Engineer: How does a helical minibinder grip a surface crowded with acidic side chains and broken up by hydrophobic patches? That is the problem posed by this SMI1/KNR4 family (SUKH-1) protein from Succinivibrio dextrinosolvens.

The target sequence is: MFEEYYKYIRKEHEVKSVEDIWKTGMVFFKNDNIEEKIAKAEKELNFTFPQELKAFYKELGYGFLRQNEDRTYNNMFFPPEEIYDFYTGADFYATDERQEYYPFDGENLIFFEVDCDVFLTMKLKGPDAGSIFYFDDKVASSIKEFIERMKTDYNYYMNM

The starting binder is: MELREYYEEKRDPFRQAQKNVYENADEIAEILKEILKSEFGVEDEELLQYLAIKLFFRFSRAISHRGGLFNPETVLLFLNAIKDDVEDYIKQ

Modelled complex:
Amino acid sequence: MFEEYYKYIRKEHEVKSVEDIWKTGMVFFKNDNIEEKIAKAEKELNFTFPQELKAFYKELGYGFLRQNEDRTYNNMFFPPEEIYDFYTGADFYATDERQEYYPFDGENLIFFEVDCDVFLTMKLKGPDAGSIFYFDDKVASSIKEFIERMKTDYNYYMNM
Amino acid sequence: MELREYYEEKRDPFRQAQKNVYENADEIAEILKEILKSEFGVEDEELLQYLAIKLFFRFSRAISHRGGLFNPETVLLFLNAIKDDVEDYIKQ
């Protein structure tokens, strides 16, 4: 499904510094035991990842898209284990006021961080299932559309 | 308060917290390695480098709403909070 992006896959142990990632632009890191991590999140939160997002995790893992020069936009995919931690309120998330604004409701799923602590969400159900939202604005119908638009304008979602 | 209004108010403090974390990335990476050695028994330096990079971004996001403040106790609390993930990463 995402074969055109396989050239952006790197191995994490080849990364020499955090700054090395920021200089790379678009980069993906394979996530080991991904089938088990997906299954745990789906079971414990009682939902199903949209098929495109599941394929993304299996084929690419997680990673980063194009960023701004002053690094105020992370533009980073959440791996499934971090989504699980955010919604279940692990110690550092247990007092996180962002959970009030991004509750797990079975319809909207955080999956991508844009500005510091601002998340994009994906619809889980209905006619917009698999579509990507910035707050209440639909910014893409698919992950592939989202990646392609981000390649030309790293913050296009803010101007829609 | 609406989510947009919340982030308009918090945007600058959040960005400053992120800058503080990123300006100290080497120190945070060293604290991560020290605790992975002492509390999780990791001895291999290549594995420590891999884990420090992988866990840095998760730690950064975990403390951004706490002003980006860090110390060894905060790093240890974080690693224990995601202990199952850390142990999975070590087994790779």

Analyst: It has to find partners for buried carboxylates while covering the nonpolar groups between them. All structures and binding effects here are computed estimates, untested by experiment.

Engineer: Take the swap D85Q. The binder's D85, on helix 3, lies against target E81 and near the target's own D85, a like charge.

Analyst: Predicted affinity decreases. Q85 only grazes target D91 and F92, and binder R66 and T74 lose their hold on that phenylalanine. Relieving repulsion sounds helpful, but the lost packing may outweigh it.

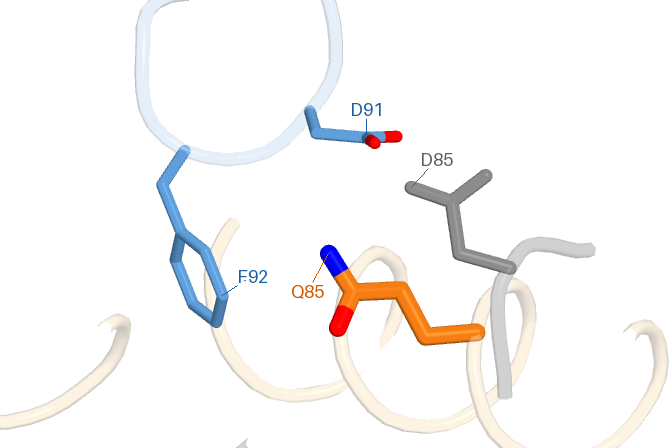
Binder D85Q overlaid near target D91 and F92, with the old side chain gray, the new one orange and target residues blue. Only one of the repeated predictions is pictured each time, with dashes for its possible hydrogen bonds; a bond that most other predictions lack is treated as absent in the text.

Engineer: What about Y7H? Y7, on helix 1, rests on target D117, V118 and F135.

Analyst: It is expected to be a weaker binder. Histidine keeps those neighbors and hydrogen-bonds to D117, but its smaller, more polar ring probably covers the hydrophobic patch less well.

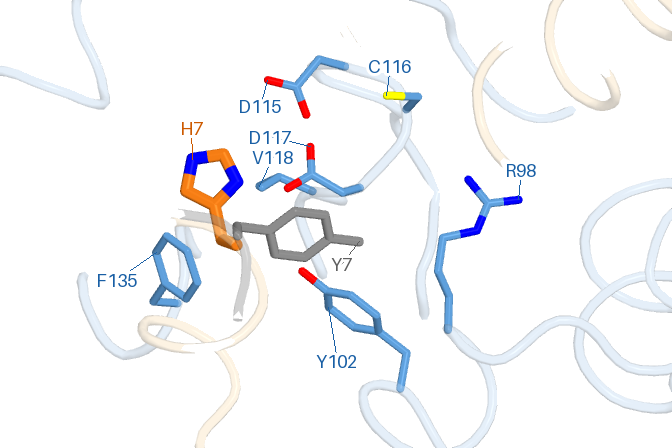
Binder Y7H among target D117, V118 and F135.

Engineer: Suppose Y7H comes within R4K/Y7H/Y22E/H65A. R4 touches target F135 and pairs with D137. Y22 meets target W22 and hydrogen-bonds to N74, while H65 contacts target D96 and the F92 backbone.

Analyst: This scores far below the start, with no reliable binding pose. Losing both tyrosines could loosen helix 1, but the swaps cannot be separated.

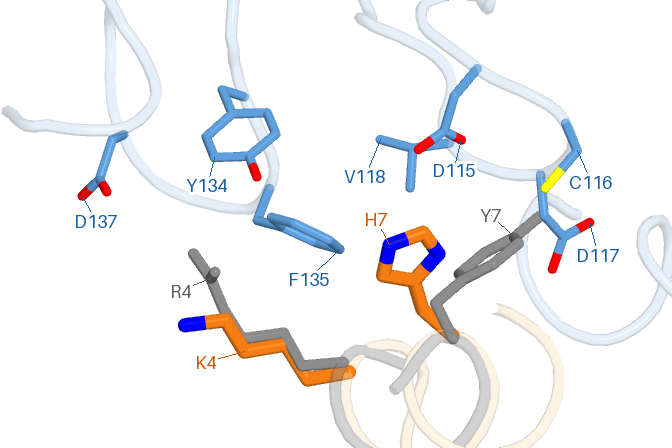
Binder Y7H and R4K near target D117, F135 and D137.

Engineer: And Y6K/Y22E/H65A/D85H? Y6 hydrogen-bonds to target E97 and lies on Y101; the others start with the contacts already described.

Analyst: The modelled interface deteriorates. K6 keeps target Y101 but loses E97. E22 trades the bond to target N74 for a salt bridge with R71, A65 touches target R98, and H85 bonds to target D91. These new polar contacts apparently do not repay what the group gives up.

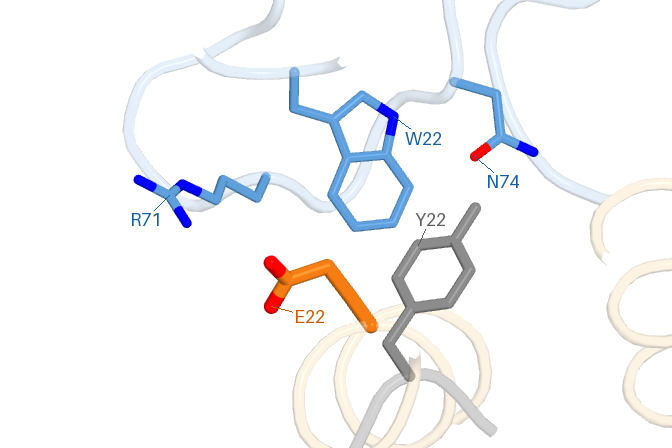
Binder Y22E beside target W22, R71 and N74.

Engineer: What does Y50Q do? Y50, on helix 2, leans against target E12.

Analyst: Predicted affinity increases, and this becomes the current lead. Q50 still touches E12 and now hydrogen-bonds to it, while binder I53 reaches target K16. A flexible amide plausibly suits this charged edge better than a bulky ring.

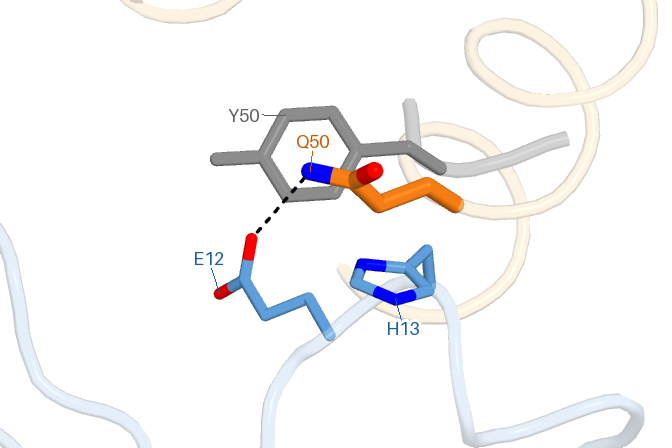
Binder Y50Q beside target E12 and H13.

Engineer: On that lead, consider Y7M/K54Y/R61V/H65K. Y7 covers the target's V118 and F135 patch, K54 pairs with target E12, and H65 touches target D96. R61 forms salt bridges with target E82 and E113 and bonds to the R98 backbone.

Analyst: The variant is expected to be a much weaker binder, and its placement is uncertain. Valine cannot hydrogen-bond through its side chain and tyrosine cannot replace lysine's charge, so acidic groups may be left without partners.

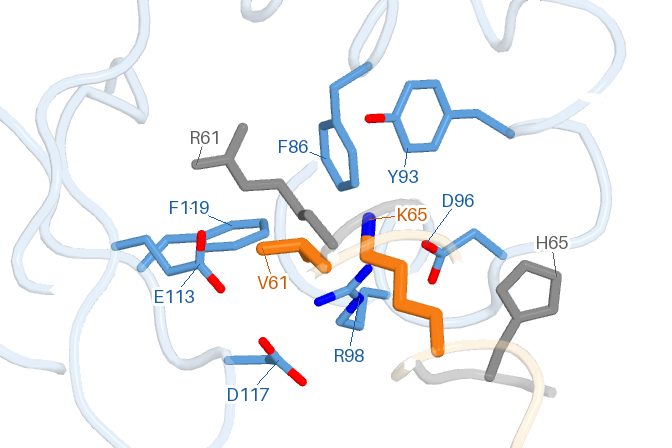
Binder R61V and H65K overlaid near target D96, R98 and E113.

Engineer: How about R11Y/K54Y/A62I/A81K? R11 skims target D115 and C116, and K54 has its E12 salt bridge. A62 sits against target F92 and Y93, and A81 against target D91.

Analyst: It falls far below the current lead, without a trustworthy pose. Larger residues may crowd the spaces the alanines occupy, though losing K54's charge could also matter.

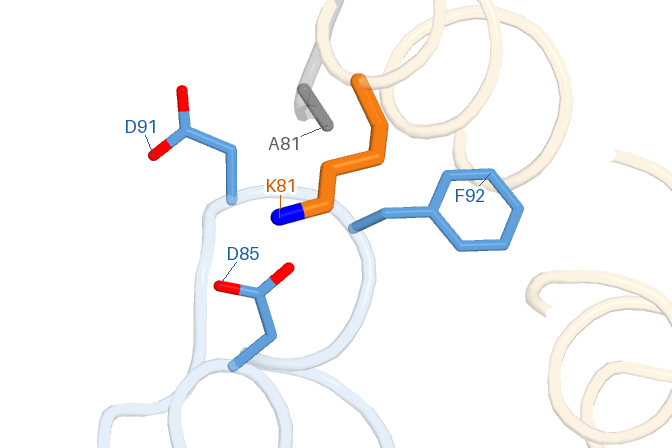
Binder A81K overlaid near target D85, D91 and F92.

Engineer: Then K10V/F57L/A81M/D85A? K10 pairs with target E97, and F57 nestles among target V18, I21, F64 and M76. A81 and binder D85 lie by target D91 and E81, respectively.

Analyst: Predicted affinity decreases sharply, and the binder shifts. L57 touches target I21, F29 and F64 but leaves V18 and M76. V10 meets target D117, M81 meets target D91 and F92, and A85 has no lasting partner. An underfilled hydrophobic pocket and a lost salt bridge are both plausible causes.

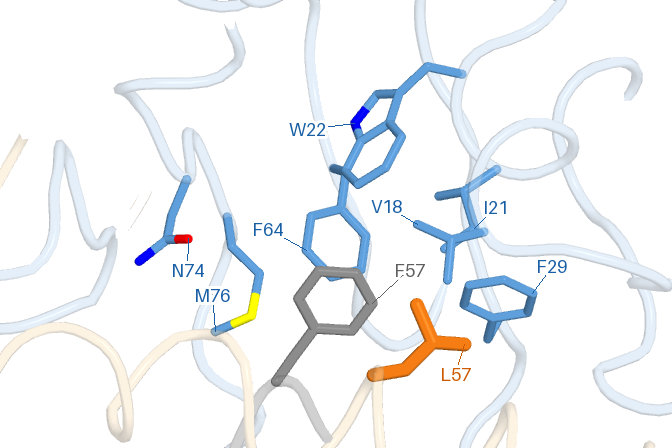
Binder F57L among target V18, I21, F29, F64 and M76.

Engineer: What happens with F14T/R58K/L77D/A81R? F14 lies on target R98 and C116, and R58 touches target E82 and pairs with target D85. L77 covers target F92, with A81 against D91.

Analyst: The modelled interface deteriorates. T14 hydrogen-bonds to target D117, and K58 pairs with target E82 and touches F92, but D77 and R81 make no stable contact. Exchanging nonpolar packing for charges around F92 may be part of the cost.

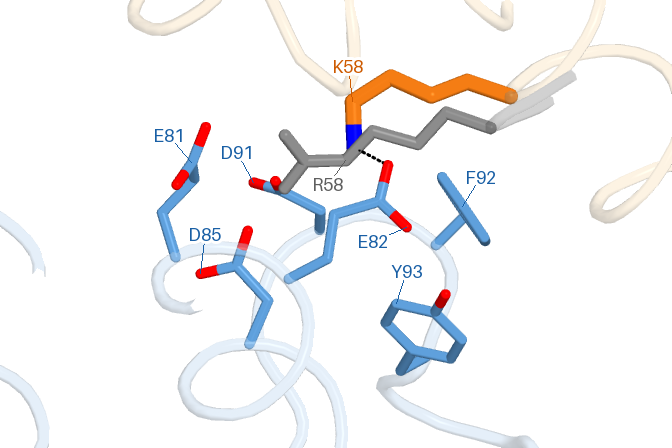
Binder R58K near target E82, D85 and F92.

Engineer: Consider R4K/R61N/H65A/P72F. R4 has its target F135 contact and D137 salt bridge, R61 bridges target E82 and E113, and H65 touches target D96. P72, on helix 3, has no regular partner.

Analyst: This scores above the current lead and replaces it, so all four swaps join Y50Q. N61 hydrogen-bonds to target N74, E82 and the R98 backbone while touching F78. K4 keeps F135 but loses the salt bridge, A65 keeps D96, and F72 stays off the interface. A compact amide may fit this polar pocket well, but no single swap can claim the gain. Q50's hydrogen bond also disappears, so the design does not seem to depend on it.

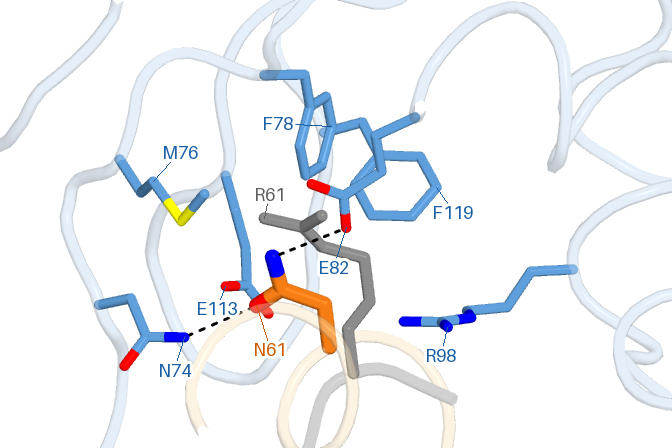
Binder R61N among target N74, F78, E82, R98 and E113.

Engineer: What about N71S, at a binder loop position with no steady target contact?

Analyst: Predicted affinity is essentially unchanged, and the current lead stays. Serine also makes no lasting contact, so either small polar residue seems acceptable.

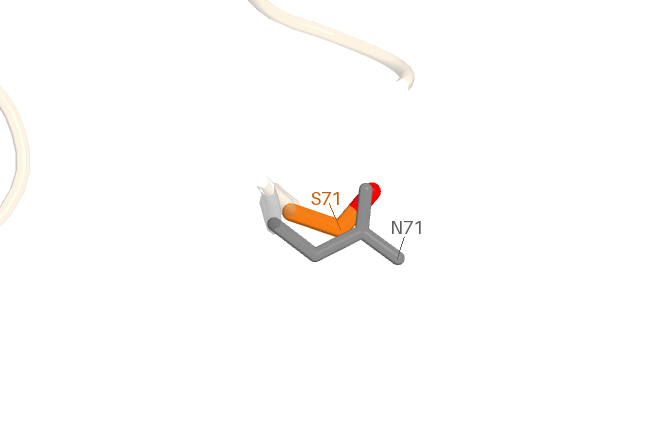
Binder N71S, with no target residue close enough to draw.

Engineer: And R11P/K54Q/N61D/I82T? R11 now pairs with target D115 and K54 with target E12. N61 holds its hydrogen bonds, and I82 lies against target D85 and Y93.

Analyst: It is expected to be a far weaker binder, with no dependable pose. The group removes positive charges and puts a carboxylate at a position facing target E82, which probably suits this acidic surface poorly. Proline may also disrupt helix 1.

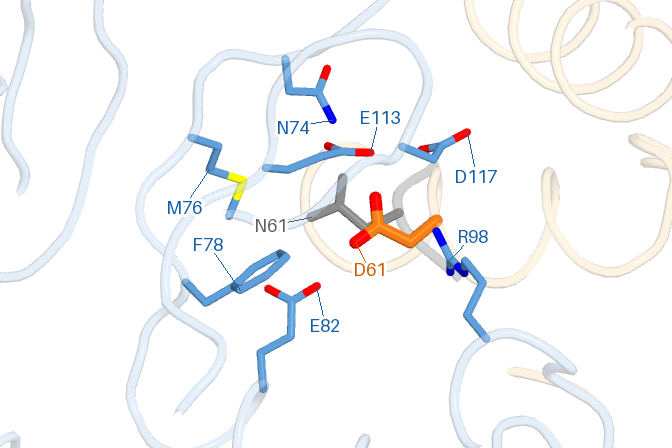
Binder N61D overlaid near target N74, E82 and E113.

Engineer: How does G68L fare? This binder loop glycine has no consistent target contact.

Analyst: It scores below the current lead. Leucine gains no partner, and the salt bridge from binder R58 to target E82 is lost. Local contacts do not explain this; the loop may need glycine's backbone freedom.

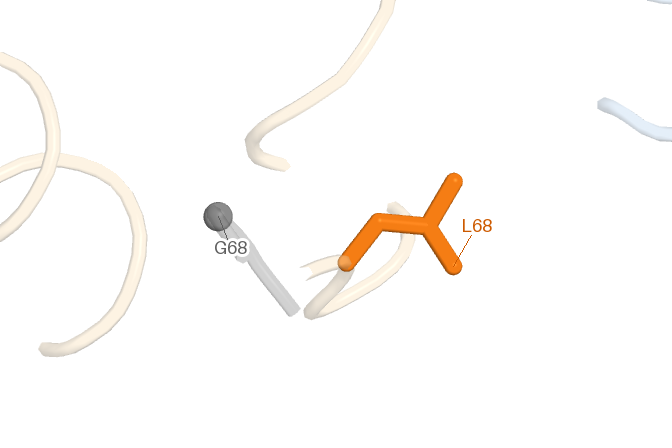
Binder G68L overlaid, with no target residue close enough to draw.

Engineer: Take K10H/I63G/R66F/I82N. K10 pairs with target E97. I63 and R66 both touch target F92, R66 also bonds to target T95, and I82 meets target D85 and Y93.

Analyst: The modelled interface deteriorates badly as the pose moves. H10, G63 and F66 lose steady contact, though N82 touches target F92. Binder Y6 also releases target E97. Weakening the grip around both F92 and E97 probably lets the binder slide.

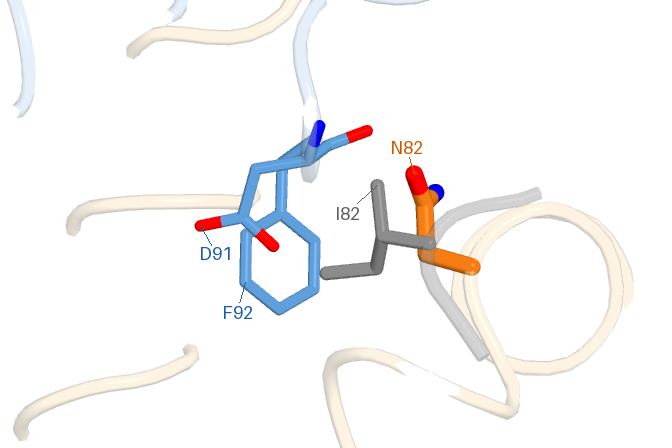
Binder I82N overlaid near target D91 and F92.

Engineer: What about Q18V/R58K/A81F/D85Q? Q18 touches target T72. R58 pairs with target E82 and D85 and bonds to Y93. A81 now meets target F92, and binder D85 lies against target E81.

Analyst: Predicted affinity decreases steeply, and no convincing pose emerges. D85Q is already unfavorable alone in the starting design. Crowding at position 81 and lysine's smaller hydrogen-bonding capacity may add to that.

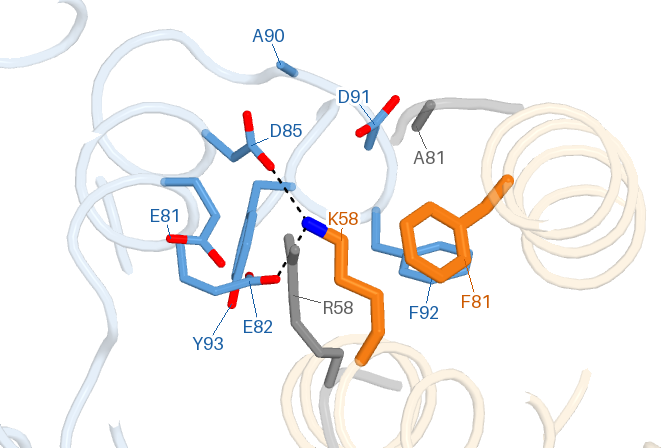
Binder R58K and A81F near target E82, D85, F92 and Y93.

Engineer: Which design comes out on top, and what does this target want?

Analyst: The best carries R4K/Y50Q/R61N/H65A/P72F. It scores far above the start, with a confidently predicted interface.

Its sequence is: MELKEYYEEKRDPFRQAQKNVYENADEIAEILKEILKSEFGVEDEELLQQLAIKLFFRFSNAISARGGLFNFETVLLFLNAIKDDVEDYIKQ

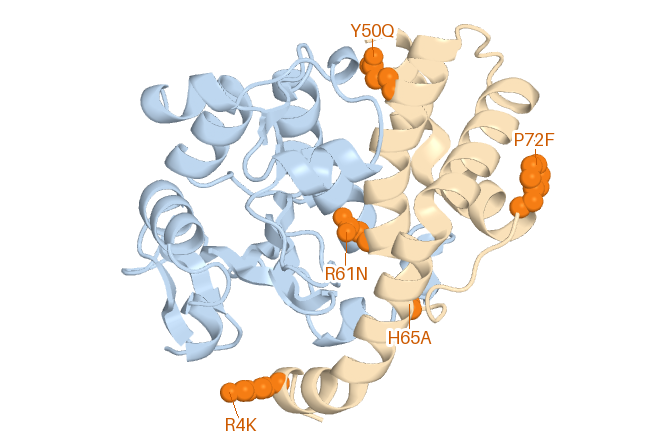
The final complex, with the target pale blue, the binder pale orange and side chains that differ from the start as orange spheres.

Analyst: The predictions favor aromatic coverage of the hydrophobic patches, with binder Y7 over target V118 and F135, Y22 against target W22, and F57 among target V18, I21 and F64. Target F92 is enclosed by the binder's nonpolar I63, L77 and F78 and its small A62 and A81.

For the acidic surface, they favor binder K10, R11, K54 and R58 facing target E97, D115, E12 and the E82/D85 pair, respectively. Not every acid needs a positive partner: neutral amides serve at binder positions 50 and 61, and the binder's D85 is best kept despite its like-charged neighbor.

They argue against shrinking Y7 or replacing G68 with leucine, each a step taken alone. Evidence from grouped swaps is less certain, but it disfavors removing K54's charge, enlarging A81, stripping the packing around target F92, or placing an acid at binder position 61.